Scientist: The target is antibiotic biosynthesis monooxygenase from Planctomycetaceae: MIYVNVLLTVREAADVPEIRQLLQKQGELSRAEPGCLRFEVYQSKNDSKVFILNEHWESQTALDAHRLAEAYTTIYVPRVLPRVDRVPHPSGLVQ

The starting binder is a nanobody, numbered sequentially along its chain: QVQLVESGGGLVQAGGSLRLSCAASGSISSFPLIGWYRQAPGKQREVVATSINERKTYYADSVKGRFTISRDNDKNTVDLQMNNLKPEDTADYYCRAFRFTDGYDIVGYWGQGTQVTVSS

Predicted starting complex, target first:
Amino acid sequence: MIYVNVLLTVREAADVPEIRQLLQKQGELSRAEPGCLRFEVYQSKNDSKVFILNEHWESQTALDAHRLAEAYTTIYVPRVLPRVDRVPHPSGLVQ
Amino acid sequence: QVQLVESGGGLVQAGGSLRLSCAASGSISSFPLIGWYRQAPGKQREVVATSINERKTYYADSVKGRFTISRDNDKNTVDLQMNNLKPEDTADYYCRAFRFTDGYDIVGYWGQGTQVTVSS
């Protein structure tokens, strides 16, 4: 089980509406990928520029495949990442 | 650092062809994602074509059937063959390569660009 929490901060407020739509589509495509157990996109209520990706992957193989799949290669990398500051937090579950 | 150098741009008439080439200072086989982007005057930079893990390609809808991306391991280049060019293909064309790190980071590299002008 691979857990990743990604913090994205949109650099320009004018980009927020488009980034939200792109991340919505990214989440939709990612949830349909083999080995994706969760892909949820949250927008902060305190700061509309801030988004959180909460990701659960079945295995490292599933995550490696995700990084070469449609959502990642056609939306996330080319259209989202140029307009955000990204801080990934690969995580362990605390129980 | 990785350096990417584009070449092959220029002026061409509509219906013509150009071949762009992106030379990398390191091995292109080390980049799971490498491709071509373009920026027309007054527009945002957009993806044109991506070579994925040497086995898959992605094309933007506006160029499907006209453009072909390929990796040339002998020349250590990623090439974009552009056929049946249209005035709307006029843009600065950029090569971009990505590496993934074990720390879940994504490292992207841009070339400096090559200008393509398609005249009617």

Colleague: All structures and shifts in binding here are computed predictions, unconfirmed by measurement.

Scientist: Binder L33 rests on target T73 and V77, while binder D105 grazes target R67, R86 and P88. Is the L33I+D105Y mutant a poorer binder than the start?

Colleague: No, it is predicted to be equivalent, so the starting design stays. I33 keeps only V77, while Y105 and its neighbour Y104 settle against P88. Gains and losses may cancel.

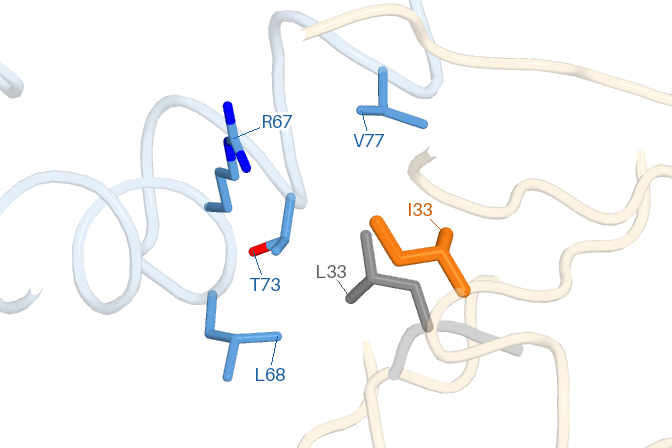
L33I near target T73 and V77, with the old side chain gray, the new one orange and target residues blue. In every panel, a dashed line is a polar contact in that particular model; the text counts only contacts that most of the models share.

Scientist: In CDR3, Y104 contacts target V4, L63 and P90 and makes a backbone hydrogen bond to R86. Binder V107 has no stable partner. Is Y104W+V107L likely to strengthen binding?

Colleague: No, it is predicted to be neutral and is not kept. W104 adds target I2 and P88, and L107 stays unengaged. Touching more residues apparently isn't enough.

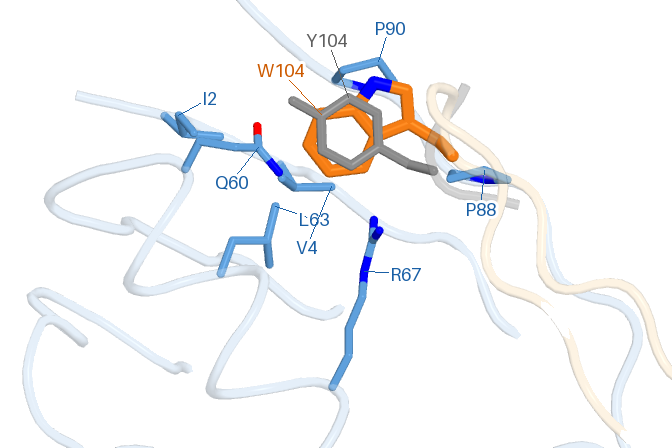
Y104W among target I2, V4, L63, P88 and P90.

Scientist: Binder G103, beside that same Y104, has no lasting contact. Should G103P+Y104F go into affinity maturation?

Colleague: Yes, it boosts predicted binding and becomes the best design so far. P103 meets target Q60 and F104 adds I2. Binder D102 gains a backbone hydrogen bond to target R67, and D105 a salt bridge to R86, though contacts with target Y72 and L81 are lost. Proline may stiffen the loop and phenylalanine may suit the nonpolar patch, but their effects can't be separated.

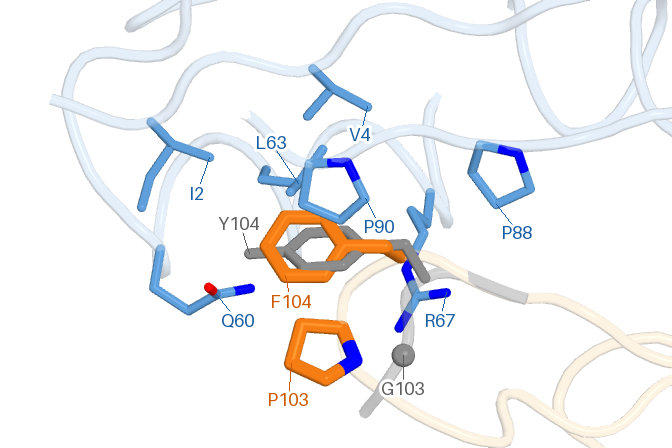
G103P+Y104F near target I2, V4, Q60, L63 and P90.

Scientist: In CDR2, I52 leans on target T73. Is I52Y harmful or helpful?

Colleague: Very harmful, by prediction, so it is dropped. Y52 keeps T73, reaches target L68 and hydrogen-bonds to the R67 backbone. But binder F100 loses L68, and binder Q44 its bond to target D15. The larger ring may disturb how the binder sits.

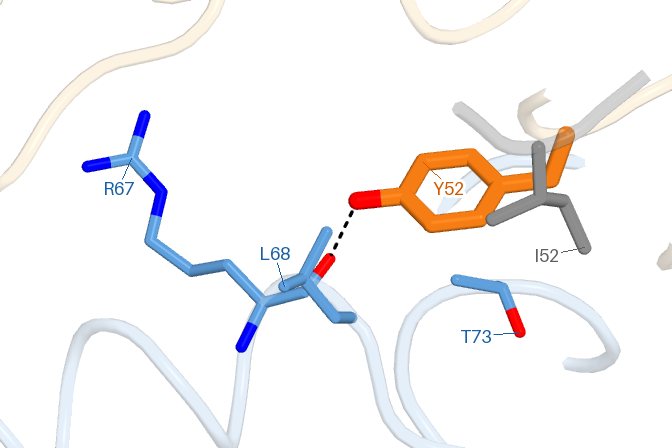
I52Y beside target R67, L68 and T73.

Scientist: Binder Y58 touches target T74, and F100 lies against target R67 and L68. Is Y58L+F100A bad news for binding?

Colleague: Yes, predicted binding is far worse, and neither change stays. No reliable bound arrangement emerges, so there are no new contacts to interpret. Losing either ring could be responsible.

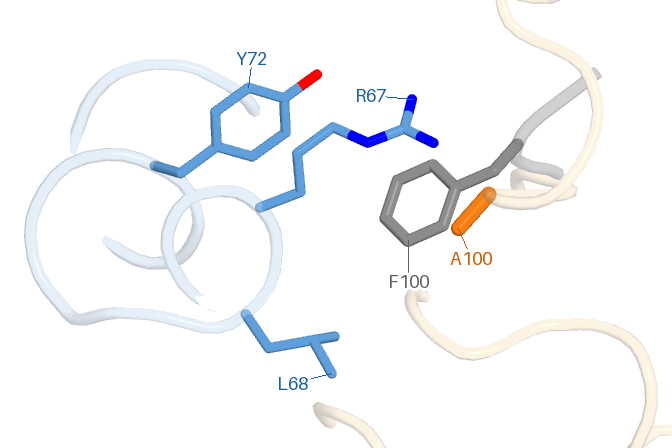
F100A overlaid on the earlier design's pose, near target R67, L68 and Y72.

Scientist: Does binding survive F100Q+F104Y intact? That alters the ring on target R67 and L68 and the ring on target I2, V4, L63 and P90.

Colleague: No, it is predicted to weaken sharply, and the pair is discarded. The mutant can't be placed with confidence. Both changes add polarity, but neither can be singled out.

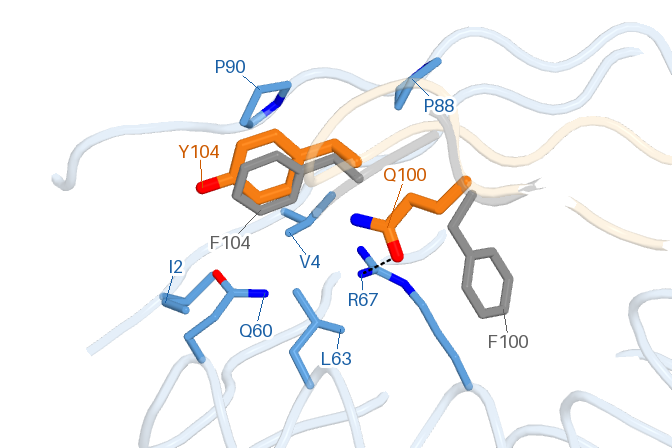
F100Q+F104Y with target I2, V4, L63, R67 and P90.

Scientist: Is F100D alone, replacing the ring against target R67 and L68, a poorer binder than the best design so far?

Colleague: Yes, far poorer in the prediction, so F100 stays. No dependable pose appears. Aspartate might seem a natural partner for arginine, but it probably can't replace the ring's broad nonpolar surface.

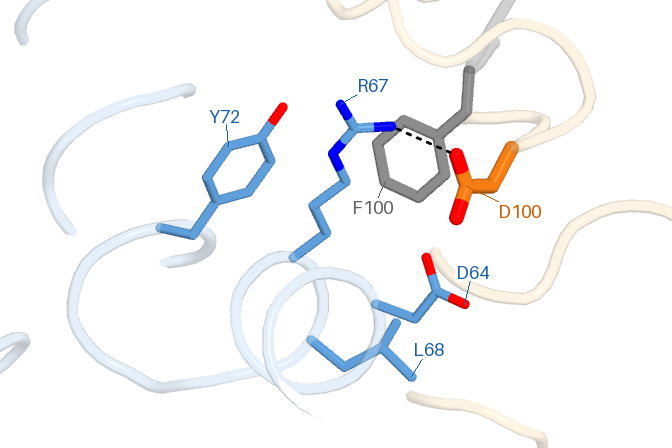
F100D near target D64, R67, L68 and Y72.

Scientist: At that same contact, is F100Y likely to strengthen binding?

Colleague: No, it is expected to weaken it and is left out. Y100 stays on target R67 and hydrogen-bonds to its backbone, but loses L68. Accommodating the hydroxyl may pull the ring from a better position.

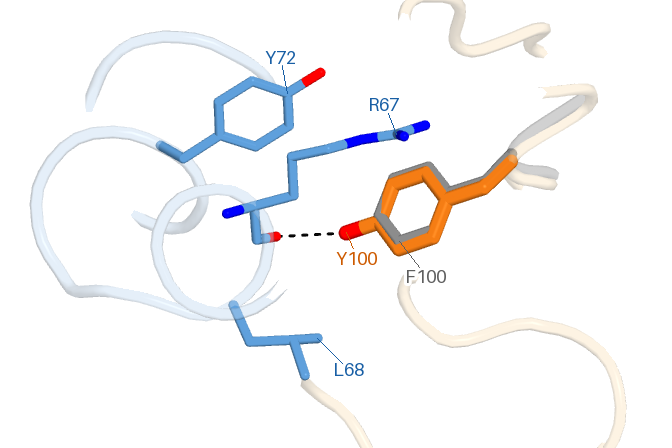
F100Y beside target R67, L68 and Y72.

Scientist: Binder D102 bonds to target R67 through its backbone. Should D102G go into affinity maturation?

Colleague: Yes, modelled binding improves, making this the best design so far. G102 keeps that bond, which needs no side chain. Binder P103 loosens from target Q60 and D105 loses its salt bridge to R86, so the contacts don't explain the gain. Glycine might relieve strain in the loop.

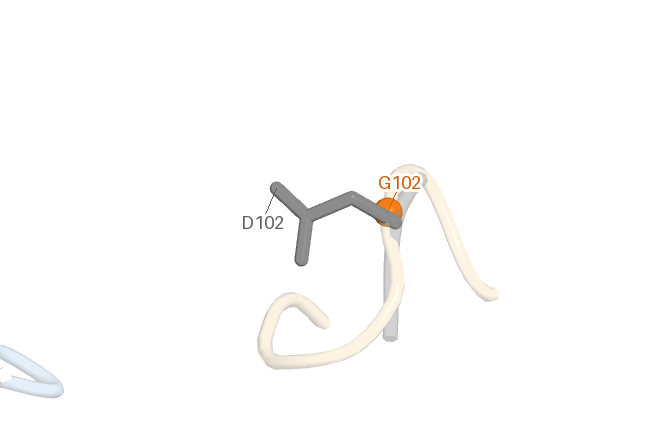
D102G, with no target residue near enough to draw.

Scientist: Binder I52 sits on target T73, and F104 on the patch around target V4. Is I52L+F104Y harmful or helpful?

Colleague: Harmful, the prediction suggests, so it is set aside. L52 adds target L68, while Y104 loses target I2. Either the altered branching or the added hydroxyl could carry the cost.

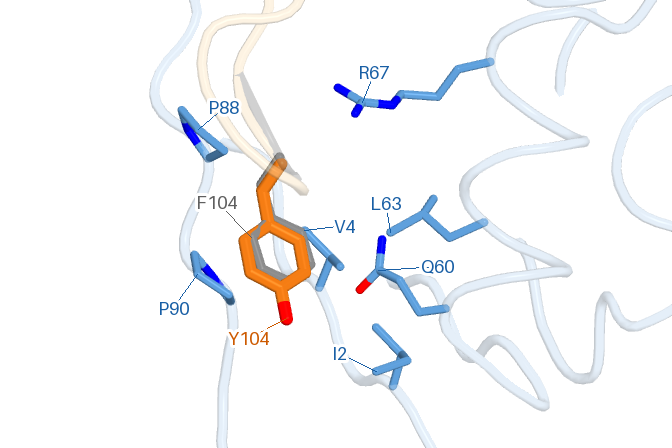
F104Y among target I2, V4, L63 and P90.

Scientist: Binder R96 only brushes target P82. Is I52S+R96W, which also alters the contact with target T73, bad news?

Colleague: Yes, very bad news for predicted binding, and it is rejected. W96 spreads over target V77, L81 and P82, but S52 disengages, binder L33 loses T73, and binder V47 loses target P78. The new packing seemingly can't offset the disruption.

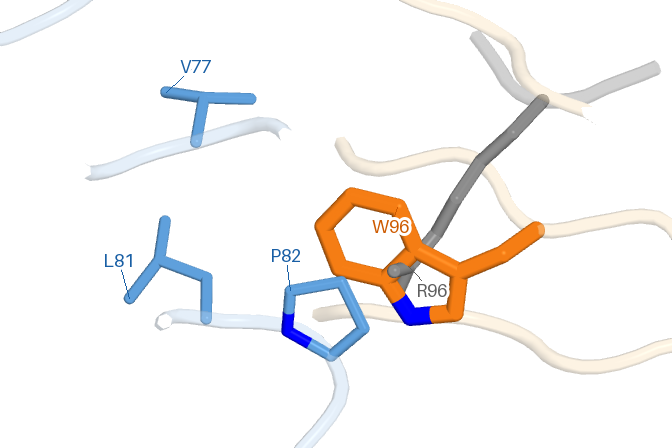
R96W beside target V77, L81 and P82.

Scientist: Binder L33 contacts target T73 and V77, and Y58 contacts T74. Does binding survive L33F+Y58F intact?

Colleague: No, computed binding weakens, so neither is kept. F33 adds target Y72, but F58 loses its hold, and binder F100 slips off target L68. Crowding at 33 or the missing hydroxyl at 58 might be the cause.

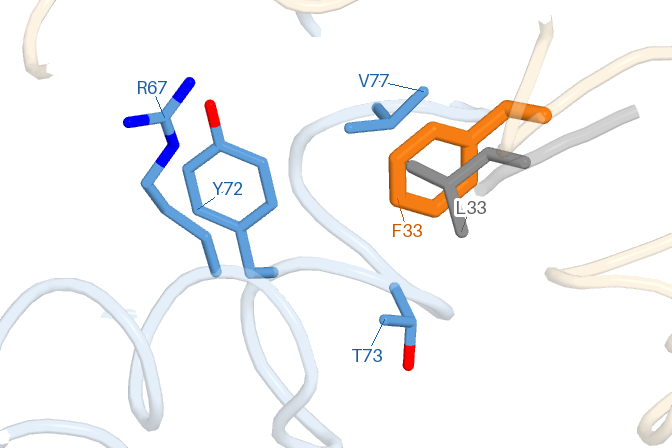
L33F near target Y72, T73 and V77.

Scientist: Binder P103 now just skims target Q60, L63 and R67, while F104 occupies its nonpolar patch. Is P103G+F104Y a poorer binder?

Colleague: Yes, it is predicted to be poorer, so the reversal is not adopted. G103 makes a backbone bond to R67, and Y104 again loses target I2. Extra loop flexibility may be costly, though proline's role isn't isolated.

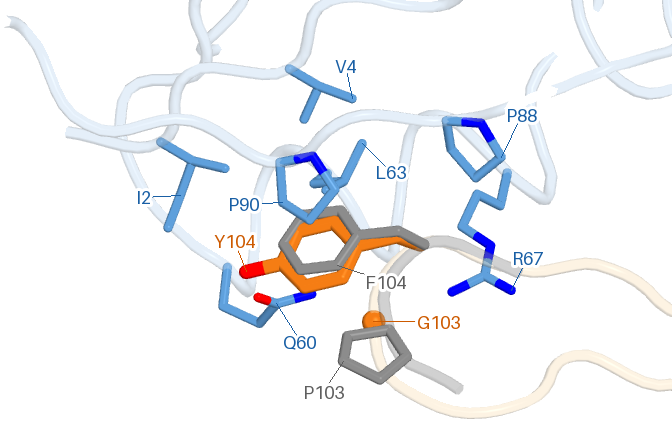
P103G+F104Y with target I2, V4, Q60, L63 and R67.

Scientist: Binder G102 has its backbone bond to target R67, and I106 nestles against target Y72 and L81. Is G102W+I106M likely to strengthen binding?

Colleague: No, it greatly weakens predicted binding and is dropped. The mutant's placement is uncertain. Tryptophan may disrupt a loop shape that glycine allows, but methionine could contribute too.

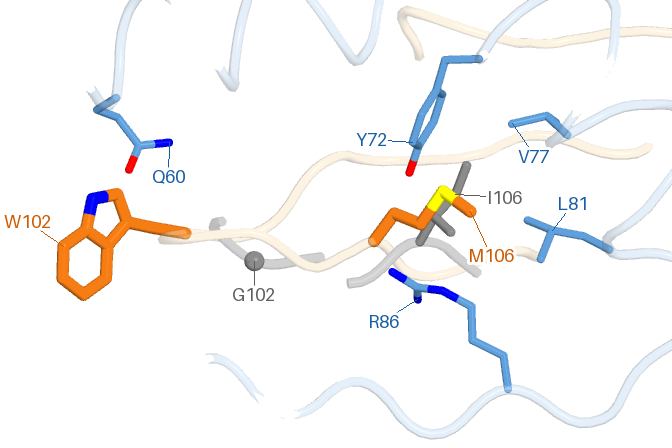
G102W+I106M with target Q60, Y72, V77, L81 and R86.

Scientist: In CDR2, K56 scarcely reaches target L68, and Y58 rests on T74. Should K56R+Y58D go into affinity maturation?

Colleague: Yes, it is predicted to boost binding and becomes the best design so far. R56 hydrogen-bonds to target T73 and the L68 backbone, while D58 keeps T74. Binder Y37 also gains a bond to the target's P78 backbone. Arginine's branched tip can bridge several acceptors, a plausible benefit, though the credit belongs to the pair.

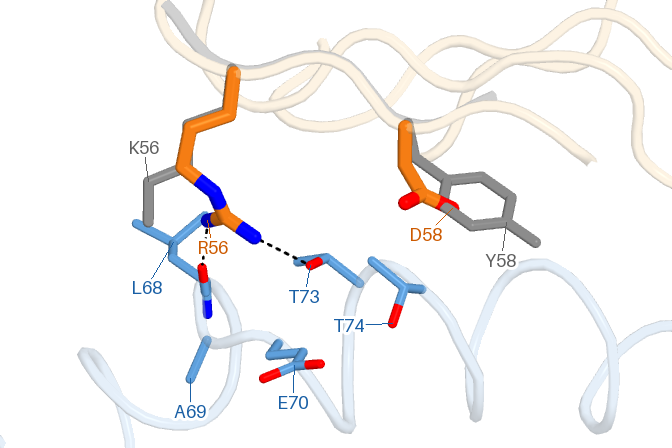
K56R+Y58D near target L68, E70, T73 and T74.

Scientist: Binder F98 touches target V77, and F100 still covers R67 and L68. Is F98L+F100D harmful or helpful?

Colleague: Severely harmful, as modelled, so both rings stay. L98 keeps V77, and D100 forms a salt bridge with R67 and a hydrogen bond to target Y72, but binder G102 loses its bond to R67. As with F100D alone, charge seems a poor substitute for aromatic packing.

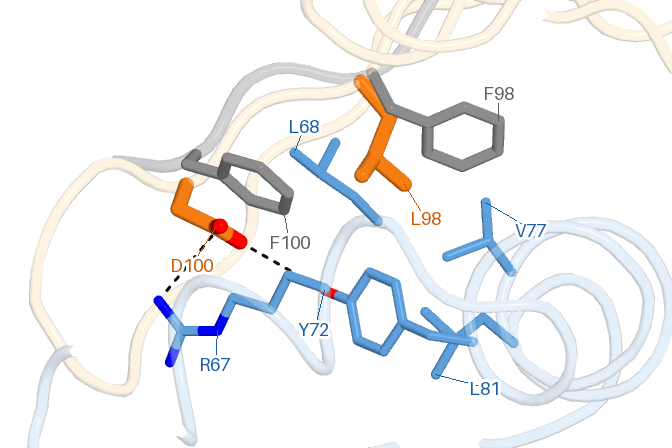
F98L+F100D among target R67, L68, Y72 and V77.

Scientist: Binder D105 now makes a backbone hydrogen bond to target R67. Is D105T bad news?

Colleague: Neither good nor bad for predicted binding, so D105 remains. T105 makes the same bond, which may explain the tolerance, although binder Y37 loses its bond to target P78.

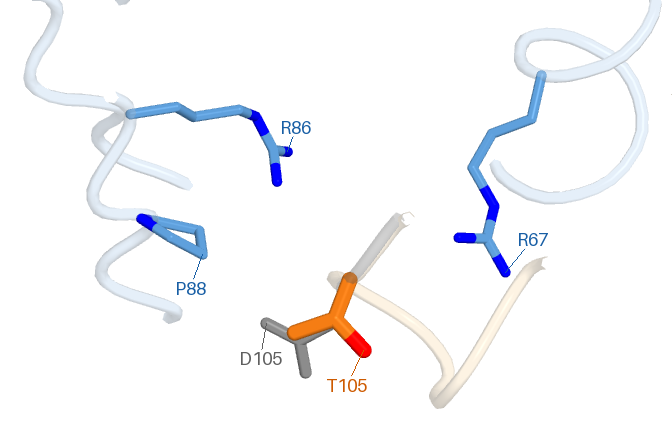
D105T near target R67, R86 and P88.

Scientist: Binder F104 contacts target I2, V4, L63 and P90, and I106 now lies on target Y72 and V77. Does binding survive F104Y+I106A intact?

Colleague: Yes, and it is predicted to improve, giving a new best design so far. Y104 loses I2 and A106 has no lasting contact. However, binder F98 gains target Y72 and L81, and binder R96 bonds to the V77 backbone, while F100 gives up L68. Alanine may make room for F98. Earlier pairs containing F104Y fared worse, which hints at I106A, but neither change is tested alone.

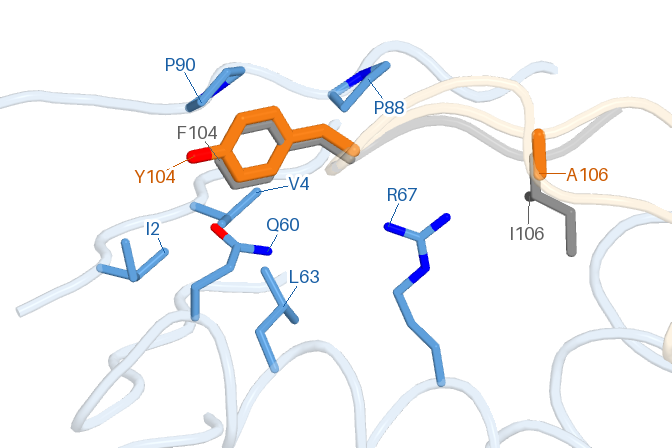
F104Y+I106A with target I2, V4, L63, R67 and P90.

Scientist: Binder F98 now spans target Y72, V77 and L81, and G102 still bonds to R67. Is F98P+G102R a poorer binder?

Colleague: Yes, much poorer by prediction, and it is discarded. No trustworthy complex emerges. Proline removes the aromatic ring and restricts the backbone, while arginine adds bulk and positive charge near target R67. Either could hurt.

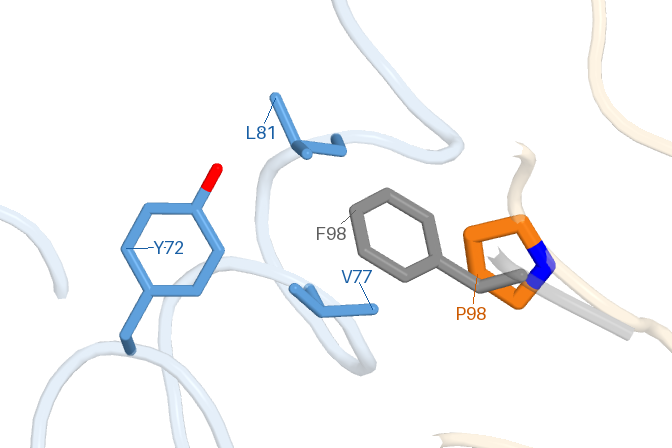
F98P overlaid on the earlier design's pose, near target Y72, V77 and L81.

Scientist: Which design is best overall?

Colleague: The one carrying K56R+Y58D+D102G+G103P+I106A, with position 104 back to tyrosine. It is predicted to bind far better than the start, with a confidently modelled interface: QVQLVESGGGLVQAGGSLRLSCAASGSISSFPLIGWYRQAPGKQREVVATSINERRTDYADSVKGRFTISRDNDKNTVDLQMNNLKPEDTADYYCRAFRFTGPYDAVGYWGQGTQVTVSS

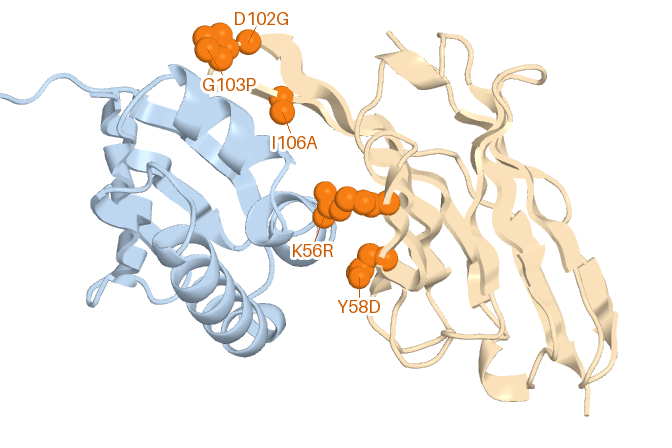
The whole final complex, with the target pale blue, the binder pale orange and side chains that differ from the start as orange spheres.

Scientist: What does this target want from a binder?

Colleague: The predictions favor aromatic rings in CDR3: F98 on target Y72, V77 and L81, F100 on target R67 and Y72, and a ring at 104 on target V4, L63 and P90. Phenylalanine does best at 100, whereas tyrosine, phenylalanine and tryptophan each fit at 104 in some setting. They also favor G102 and P103, whose backbones join that of D105 in bonding to target R67, and a small residue at 106 alongside Y104.

Elsewhere, they favor medium aliphatic residues, L33 and I52, against target T73, and a hydrogen-bonding R56 paired with D58. Framework Y37 and V47 cover target P78.

They argue against aspartate or tyrosine at binder position 100 and tyrosine at 52. Large residues at 102 and replacements of F98 also look risky, though that evidence comes only from paired changes. A new hydrogen bond or salt bridge seems a poor trade when it costs well-fitted packing.